Student: What surface of the target does this minibinder cover?

Tutor: It covers a mostly helical patch, with an adjoining loop, on a bacterial SnoaL-like domain-containing protein. Every structure and binding outcome here is computed, with nothing measured in an assay.

Student: The target's sequence is: MSAHPGLTAWHAYMADGGDPQRLRSLLADDAVFHSPVVHTPQEGGDKVFAYLHAASHVLGGEHFRYLREIVDGDQACLEFQTELDGIQINGVDIIRWNDAGKIEDFKVMVRPLKAINKVWEKMAAMLAAQAG

The 89-residue binder starts as: SERQRIIDREFARRAALYNAIEVWERRIRELKARGGSQEEIMKLESYTAMASQIARYLLEQLEDFMTEEDIERLTPEQRELIEKIRALQ

The predicted pose of the binder on its target:
Amino acid sequence: MSAHPGLTAWHAYMADGGDPQRLRSLLADDAVFHSPVVHTPQEGGDKVFAYLHAASHVLGGEHFRYLREIVDGDQACLEFQTELDGIQINGVDIIRWNDAGKIEDFKVMVRPLKAINKVWEKMAAMLAAQAG
Amino acid sequence: SERQRIIDREFARRAALYNAIEVWERRIRELKARGGSQEEIMKLESYTAMASQIARYLLEQLEDFMTEEDIERLTPEQRELIEKIRALQ
């Protein structure tokens, strides 16, 4: 068992149902998030937390599972599969940890095009509903 | 027509997202004016930033979908919404 401590913590967070306080504790204060949809990165641990927490509501659930995991030093590429409204979603989480074991960079890529469109249609609807 | 119905629906979706942004911006101003929770201000600022990025992308997709004829038929409210979304930070 030689997994990076940050990766171990990430899996524990995912397995424990996505506790928001645990998620925030995994993020560096200067973390950066790269969305599969929007070009401009989100900078800052609080902004990254908000984005990842919202994304967990859209992508999370019983269908979500990691497939291949490739780890090299302080970085990992975690392939995932899930389903939204009958649309199969395949993607990768690419994560880099700092020396303290906190996430400093988190990038998500998603395929195919239909999956991308479904994800952010759901994100937009969720955000709109939160204001009402 | 069916095409016009699709366009009107997509504008309504974008309007709903823009309205959320306005609600959060008002709430942020209220909190700042009375020295409200910094934690809540930061959360709403994050939601606003996220929603603004999504709104601009969704507008670009709708603009790519519309023909010149579709654009000529836009209502004043739809044209105003485009300008408002383009102005988002």

Say whether the binder swaps W24→F and Q53→F together raise predicted binding.

Tutor: They do, and this mutant becomes the incumbent, the best design so far and the base for further swaps. On binder helix 1, F24 keeps tryptophan's contacts with target L127, Q130 and A131. On helix 2, Q53 touches target V38 and hydrogen-bonds to Q42; F53 packs against both and adds S35, Y51 and W120, a partly aromatic site that plausibly suits a ring. The binder also shifts, its R27 hydrogen-bonding to the target backbone at Q130 and A131, and its M42 meeting target F49. Neither swap can take sole credit.

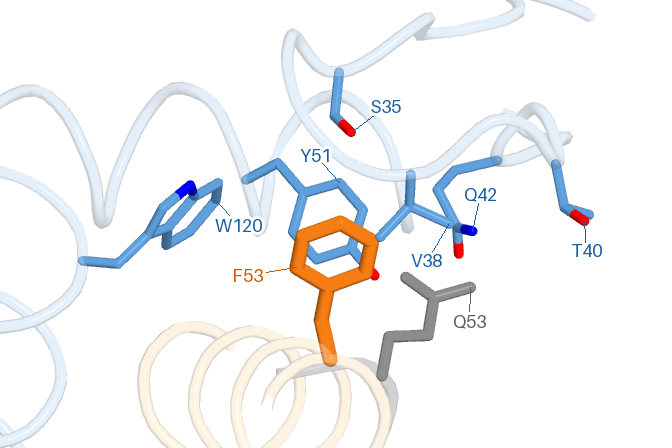
Binder swap Q53→F, with the old side chain gray, the new one orange, and target residues including V38, Q42, Y51 and W120 blue. Dashes in these pictures mark polar contacts in a single prediction; the text follows the consensus of the predictions, so the two can differ.

Student: Is the F24→S mutant predicted to bind more strongly?

Tutor: No, it appears to bind far more weakly, with no reliable placement on the target. Binder F24 lies against target L127, Q130 and A131, and a small, polar serine probably leaves that helical surface uncovered.

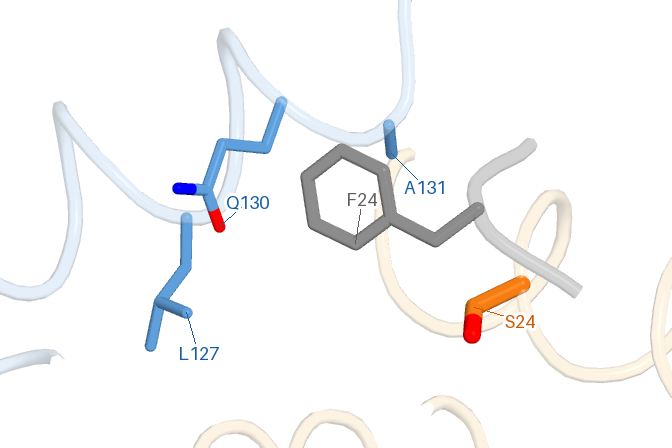
Binder swap F24→S beside target L127, Q130 and A131.

Student: Rank F24→Y with Y47→D against the incumbent.

Tutor: The incumbent is predicted to bind far more strongly, and the mutant has no convincing bound position. Tyrosine adds a hydroxyl at binder position 24, while aspartate replaces the helix 2 ring resting on target M126, L127 and Q130. A charge beside methionine and leucine could be costly, but either swap may contribute.

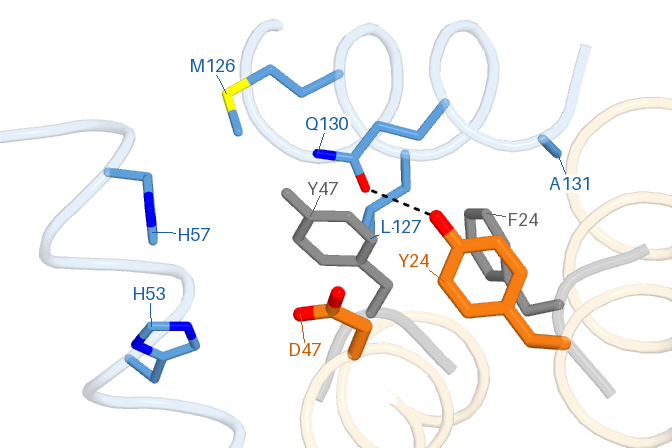
Binder swaps F24→Y and Y47→D near target M126, L127, Q130 and A131.

Student: Say whether Y47→F alone raises predicted binding.

Tutor: It does, and the incumbent now carries it. Binder F47 keeps target M126, L127 and Q130 and also reaches A54 and H57, bridging two target helices. Shedding the hydroxyl may let the ring settle between them without burying a polar group. Binder E39 and K43 pick up target P20 and H57, respectively, though contacts with target loop residues S35 and V37 lapse.

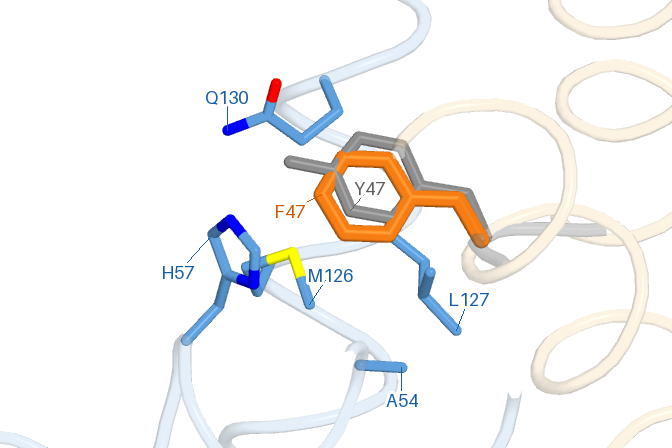
Binder swap Y47→F among target A54, H57, M126, L127 and Q130.

Student: Is F47→Y with M50→F expected to bind more strongly?

Tutor: No, it appears far weaker. The restored tyrosine loses target A54, H57 and M126, while binder F50 meets the same target residues as methionine: Y51, A54, M123 and L127. Binder E39 and M42 lose contacts too. Undoing a favorable swap probably hurts, so the effect of a rigid ring at position 50 stays uncertain.

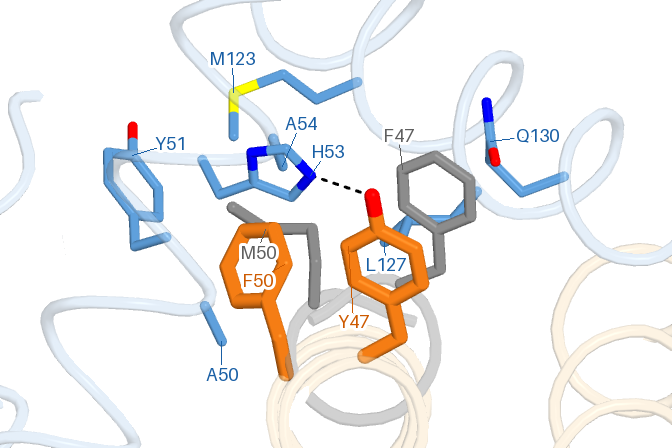
Binder swaps M50→F and F47→Y with target Y51, A54, M123, L127 and Q130.

Student: Which binds more strongly, the incumbent or E39→L with A51→Y?

Tutor: The incumbent, by a wide predicted margin; the mutant cannot be placed with confidence. Binder E39 rests on target P20, and binder A51 only grazes target L127. Tyrosine may be too bulky for that gap, although the change at position 39 could also matter.

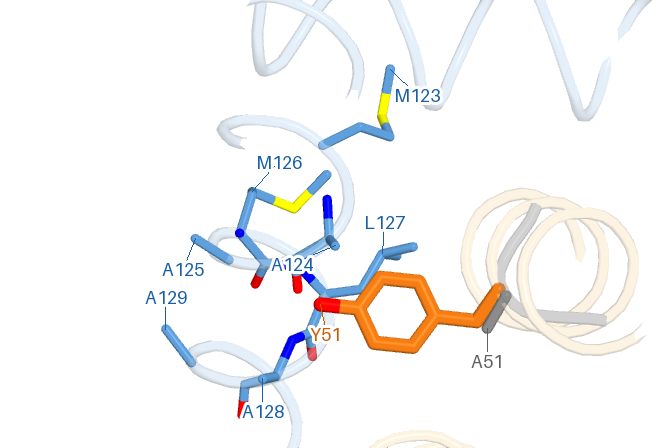
Binder swap A51→Y, laid onto the earlier design's pose, near target M123, A124 and L127.

Student: Say whether V23→K raises predicted binding.

Tutor: It doesn't; binding is about flat, so valine stays. Both side chains touch target A131 from helix 1, lysine perhaps using its hydrocarbon stem. Binder R27 loses its hold on target A131, and binder M42 leaves target Q21, at little apparent cost.

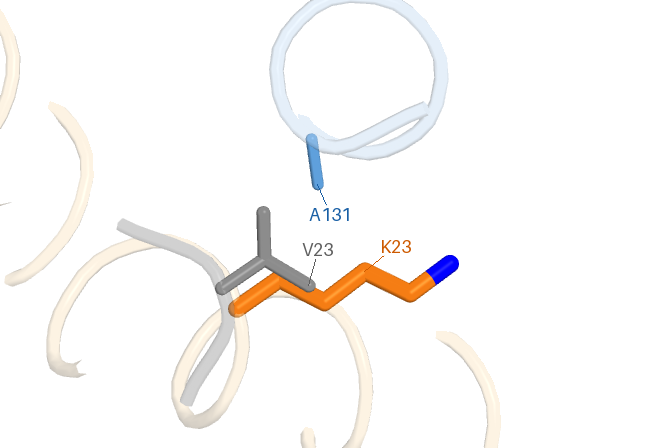
Binder swap V23→K beside target A131.

Student: Is F24→M with F53→L predicted to bind more strongly?

Tutor: No, it appears much weaker, and no dependable complex emerges. The swaps remove the rings facing target L127, Q130 and A131 at one site and V38, Q42, Y51 and W120 at the other. Both replacements are hydrophobic, which suggests that size or flat shape matters at one position or both.

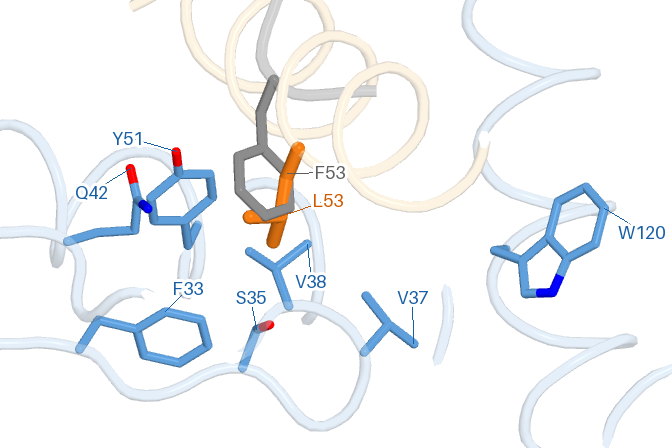
Binder swap F53→L near target V38, Q42, Y51 and W120.

Student: Rank F24→W against the incumbent.

Tutor: The incumbent is predicted to be far stronger, while the mutant finds no clear seat. This isolates a preference for phenylalanine against target L127, Q130 and A131. Yet tryptophan touches those same residues in the starting design, so perhaps the shifted binder no longer has room for the larger ring.

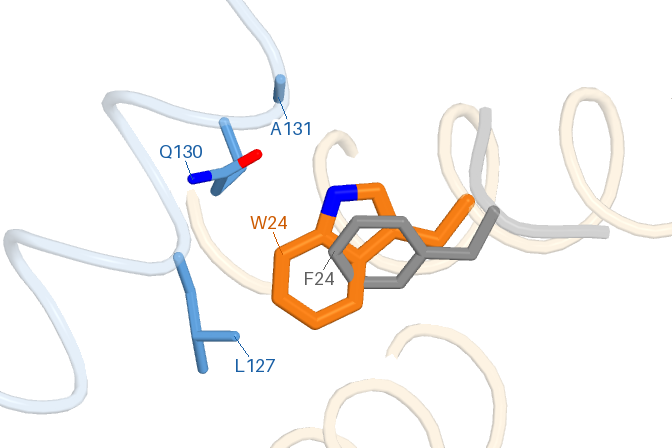
Binder swap F24→W beside target L127, Q130 and A131.

Student: Say whether A51→W raises predicted binding.

Tutor: It doesn't; it lowers it sharply, leaving the binder's placement unresolved. Alanine's faint contact with target L127 might look like room to fill, but both mutants with a large ring here fare badly. The likely reading is that helix 2 runs too close to the target for such bulk.

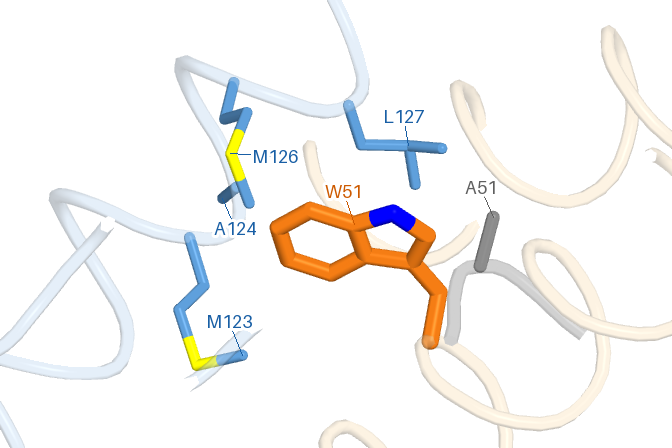
Binder swap A51→W near target M123, A124, M126 and L127.

Student: Is M42→N with S46→Y expected to bind more strongly?

Tutor: No, it appears far weaker, with no trustworthy bound arrangement. In the incumbent, M42 lies on target P20, Q21 and F49, and binder S46 sits against target A50 and H53. Asparagine may sacrifice hydrophobic packing, and tyrosine may crowd the target helix; the two effects cannot be separated.

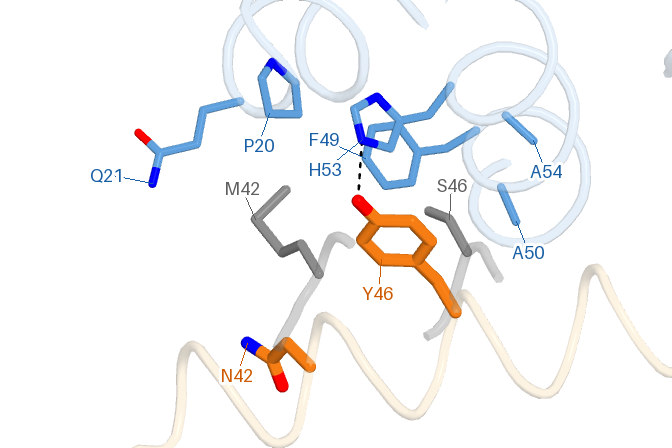
Binder swaps S46→Y and M42→N near target P20, Q21, F49, A50 and H53.

Student: Rank K43→R with A49→W against the incumbent.

Tutor: The mutant is predicted to be far stronger and becomes the incumbent. Binder A49 only brushes target A50 and Y51, whereas W49 spreads across target F33, Q42, K47 and A50, apparently covering unused surface. Binder R43 trades lysine's contact with target H57 for packing on H53 and a hydrogen bond to Q130, roles suited to its flat, hydrogen-donating tip. Either swap could drive the gain. Among other adjustments, binder L17 gains target A124 and binder F24 loses target L127.

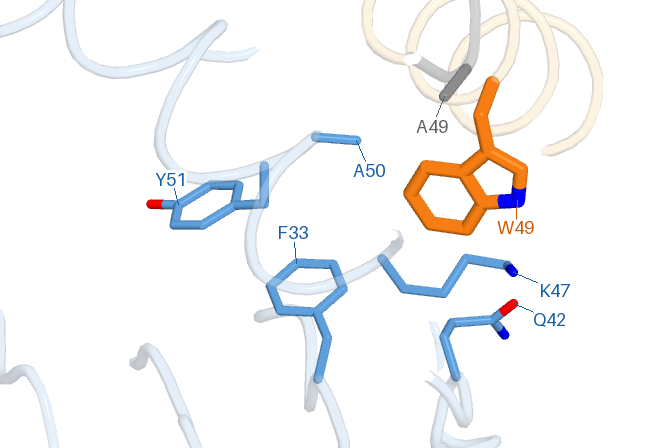
Binder swap A49→W with target F33, Q42, K47, A50 and Y51.

Student: Say whether I6→E with L17→V raises predicted binding.

Tutor: It doesn't; it lowers it greatly. On helix 1, position 6 has no lasting target contact either way, and V17 still touches target A124, as leucine does. On helix 2, M42 loses target R24, while binder R43 and S46 lose their packing and hydrogen bond to target H53. The local contacts don't explain the drop; altered packing within the binder is one possibility.

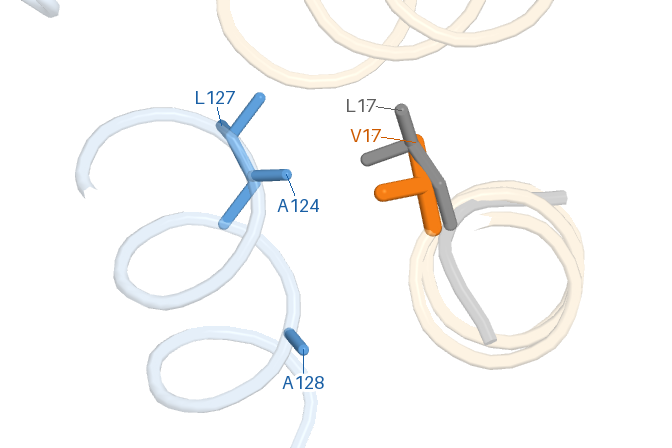
Binder swap L17→V near target A124, L127 and A128.

Student: Is the R13→L mutant predicted to bind more strongly?

Tutor: No, it appears much weaker. Binder R13 has no persistent target partner, and leucine merely skims target A124. Binder E39, M42 and W49 lose target Q21, R24 and F33, respectively, though binder F53 and Y57 gain contacts. Arginine may support the binder's shape or charge balance, but the contacts leave the cause open.

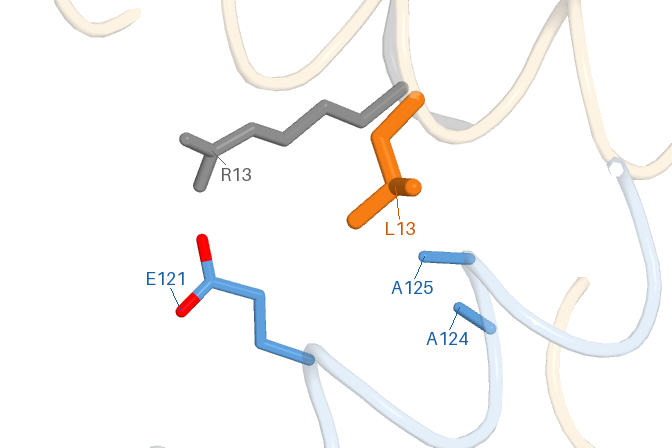
Binder swap R13→L near target E121, A124 and A125.

Student: How does L17→V with E39→S rank against the incumbent?

Tutor: The incumbent is predicted to bind more strongly. Valine again keeps target A124, while serine scarcely reaches target Q21, where glutamate packs. Binder W49 loses target F33, and target L127 touches binder F24 instead of A51. Both mutants containing V17 fall behind, which casts suspicion on the shorter, branched side chain without isolating it.

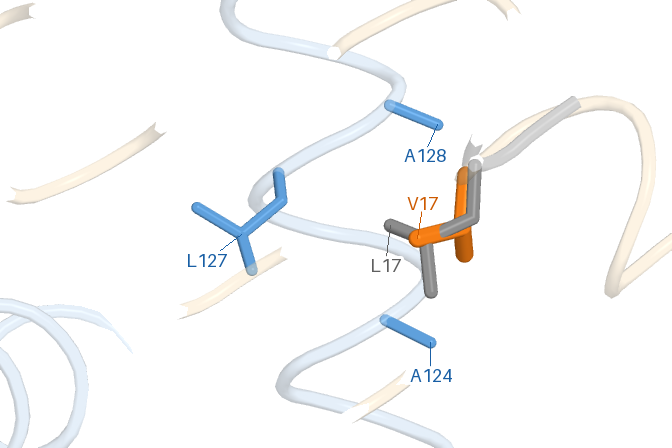
Binder swap L17→V beside target A124, L127 and A128.

Student: Say whether E10→K with E39→S raises predicted binding.

Tutor: It doesn't; binding is roughly level, and the incumbent stays. Binder position 10 makes no steady contact with either charge. S39 again loosens the contact with target Q21, and packing on target R24 and F33 lapses. Unless lysine compensates, E39→S seems cheap, pointing toward L17→V as the previous mutant's liability.

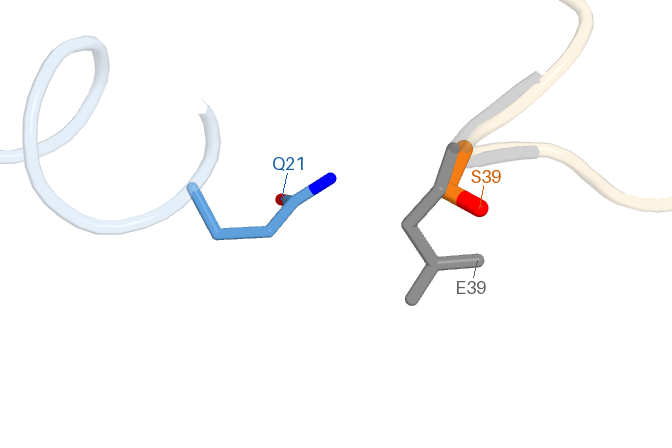
Binder swap E39→S beside target Q21.

Student: Is A20→T with V23→A expected to bind more strongly?

Tutor: No, it appears far weaker. Threonine packs on target L127 and A128, which binder A20 only grazes, while A23 nearly loses valine's contact with target A131. Binder L17 and R27 lose packing on target A124 and A131, despite gains by binder F24 and M50. Threonine may wedge helix 1 outward, or the smaller residue at 23 may loosen it.

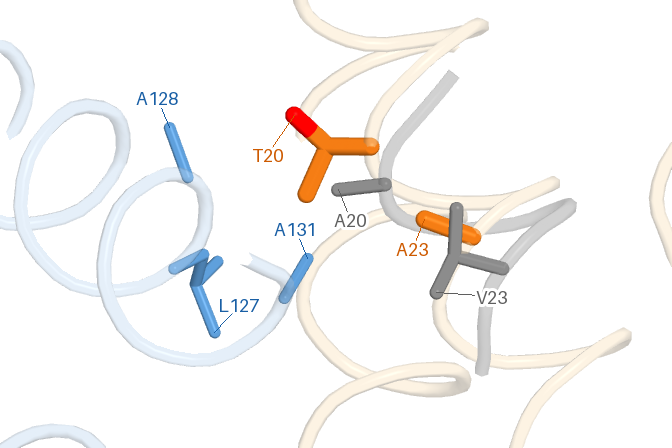
Binder swaps A20→T and V23→A near target L127, A128 and A131.

Student: Which design comes out best overall?

Tutor: The one carrying W24→F, K43→R, Y47→F, A49→W and Q53→F. It is predicted to bind far more strongly than the start, with a confidently modelled interface. Its sequence is: SERQRIIDREFARRAALYNAIEVFERRIRELKARGGSQEEIMRLESFTWMASFIARYLLEQLEDFMTEEDIERLTPEQRELIEKIRALQ

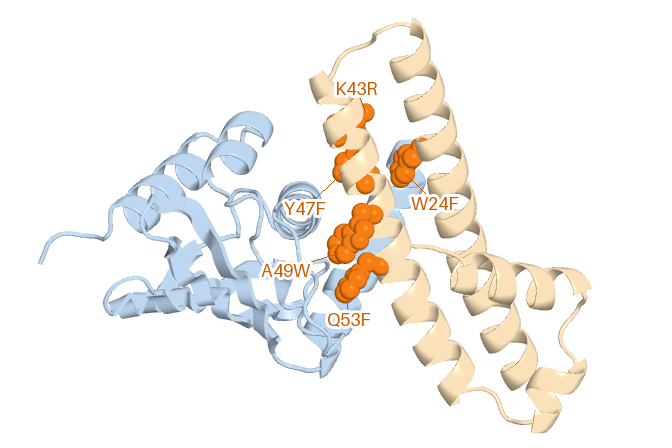
The whole final complex, with the target pale blue, the binder pale orange, and side chains that differ from the start as orange spheres.

Student: So what does this target want from a binder?

Tutor: The predictions favor a largely hydrophobic, aromatic face on helix 2. Binder F47, better without a hydroxyl, bridges the target helices bearing H57 and L127. Binder W49 covers target F33, Q42, K47 and A50, and binder F53 lies between the target's V38 loop and W120. Binder M42, M50, I54 and Y57 complete the packing, while R43 and S46 hydrogen-bond to target Q130 and H53. The support for binder R43, W49 and F53 comes from paired swaps.

On helix 1, the predictions favor phenylalanine at 24, against target Q130 and A131, and probably leucine at 17, with binder R27 bonding to the target backbone. They disfavor serine or tryptophan at binder position 24, bulk at 51, and leucine in place of R13, even though that arginine has no steady contact. Less certainly, they favor keeping binder positions 20 and 46 small and avoiding a negative charge at 47.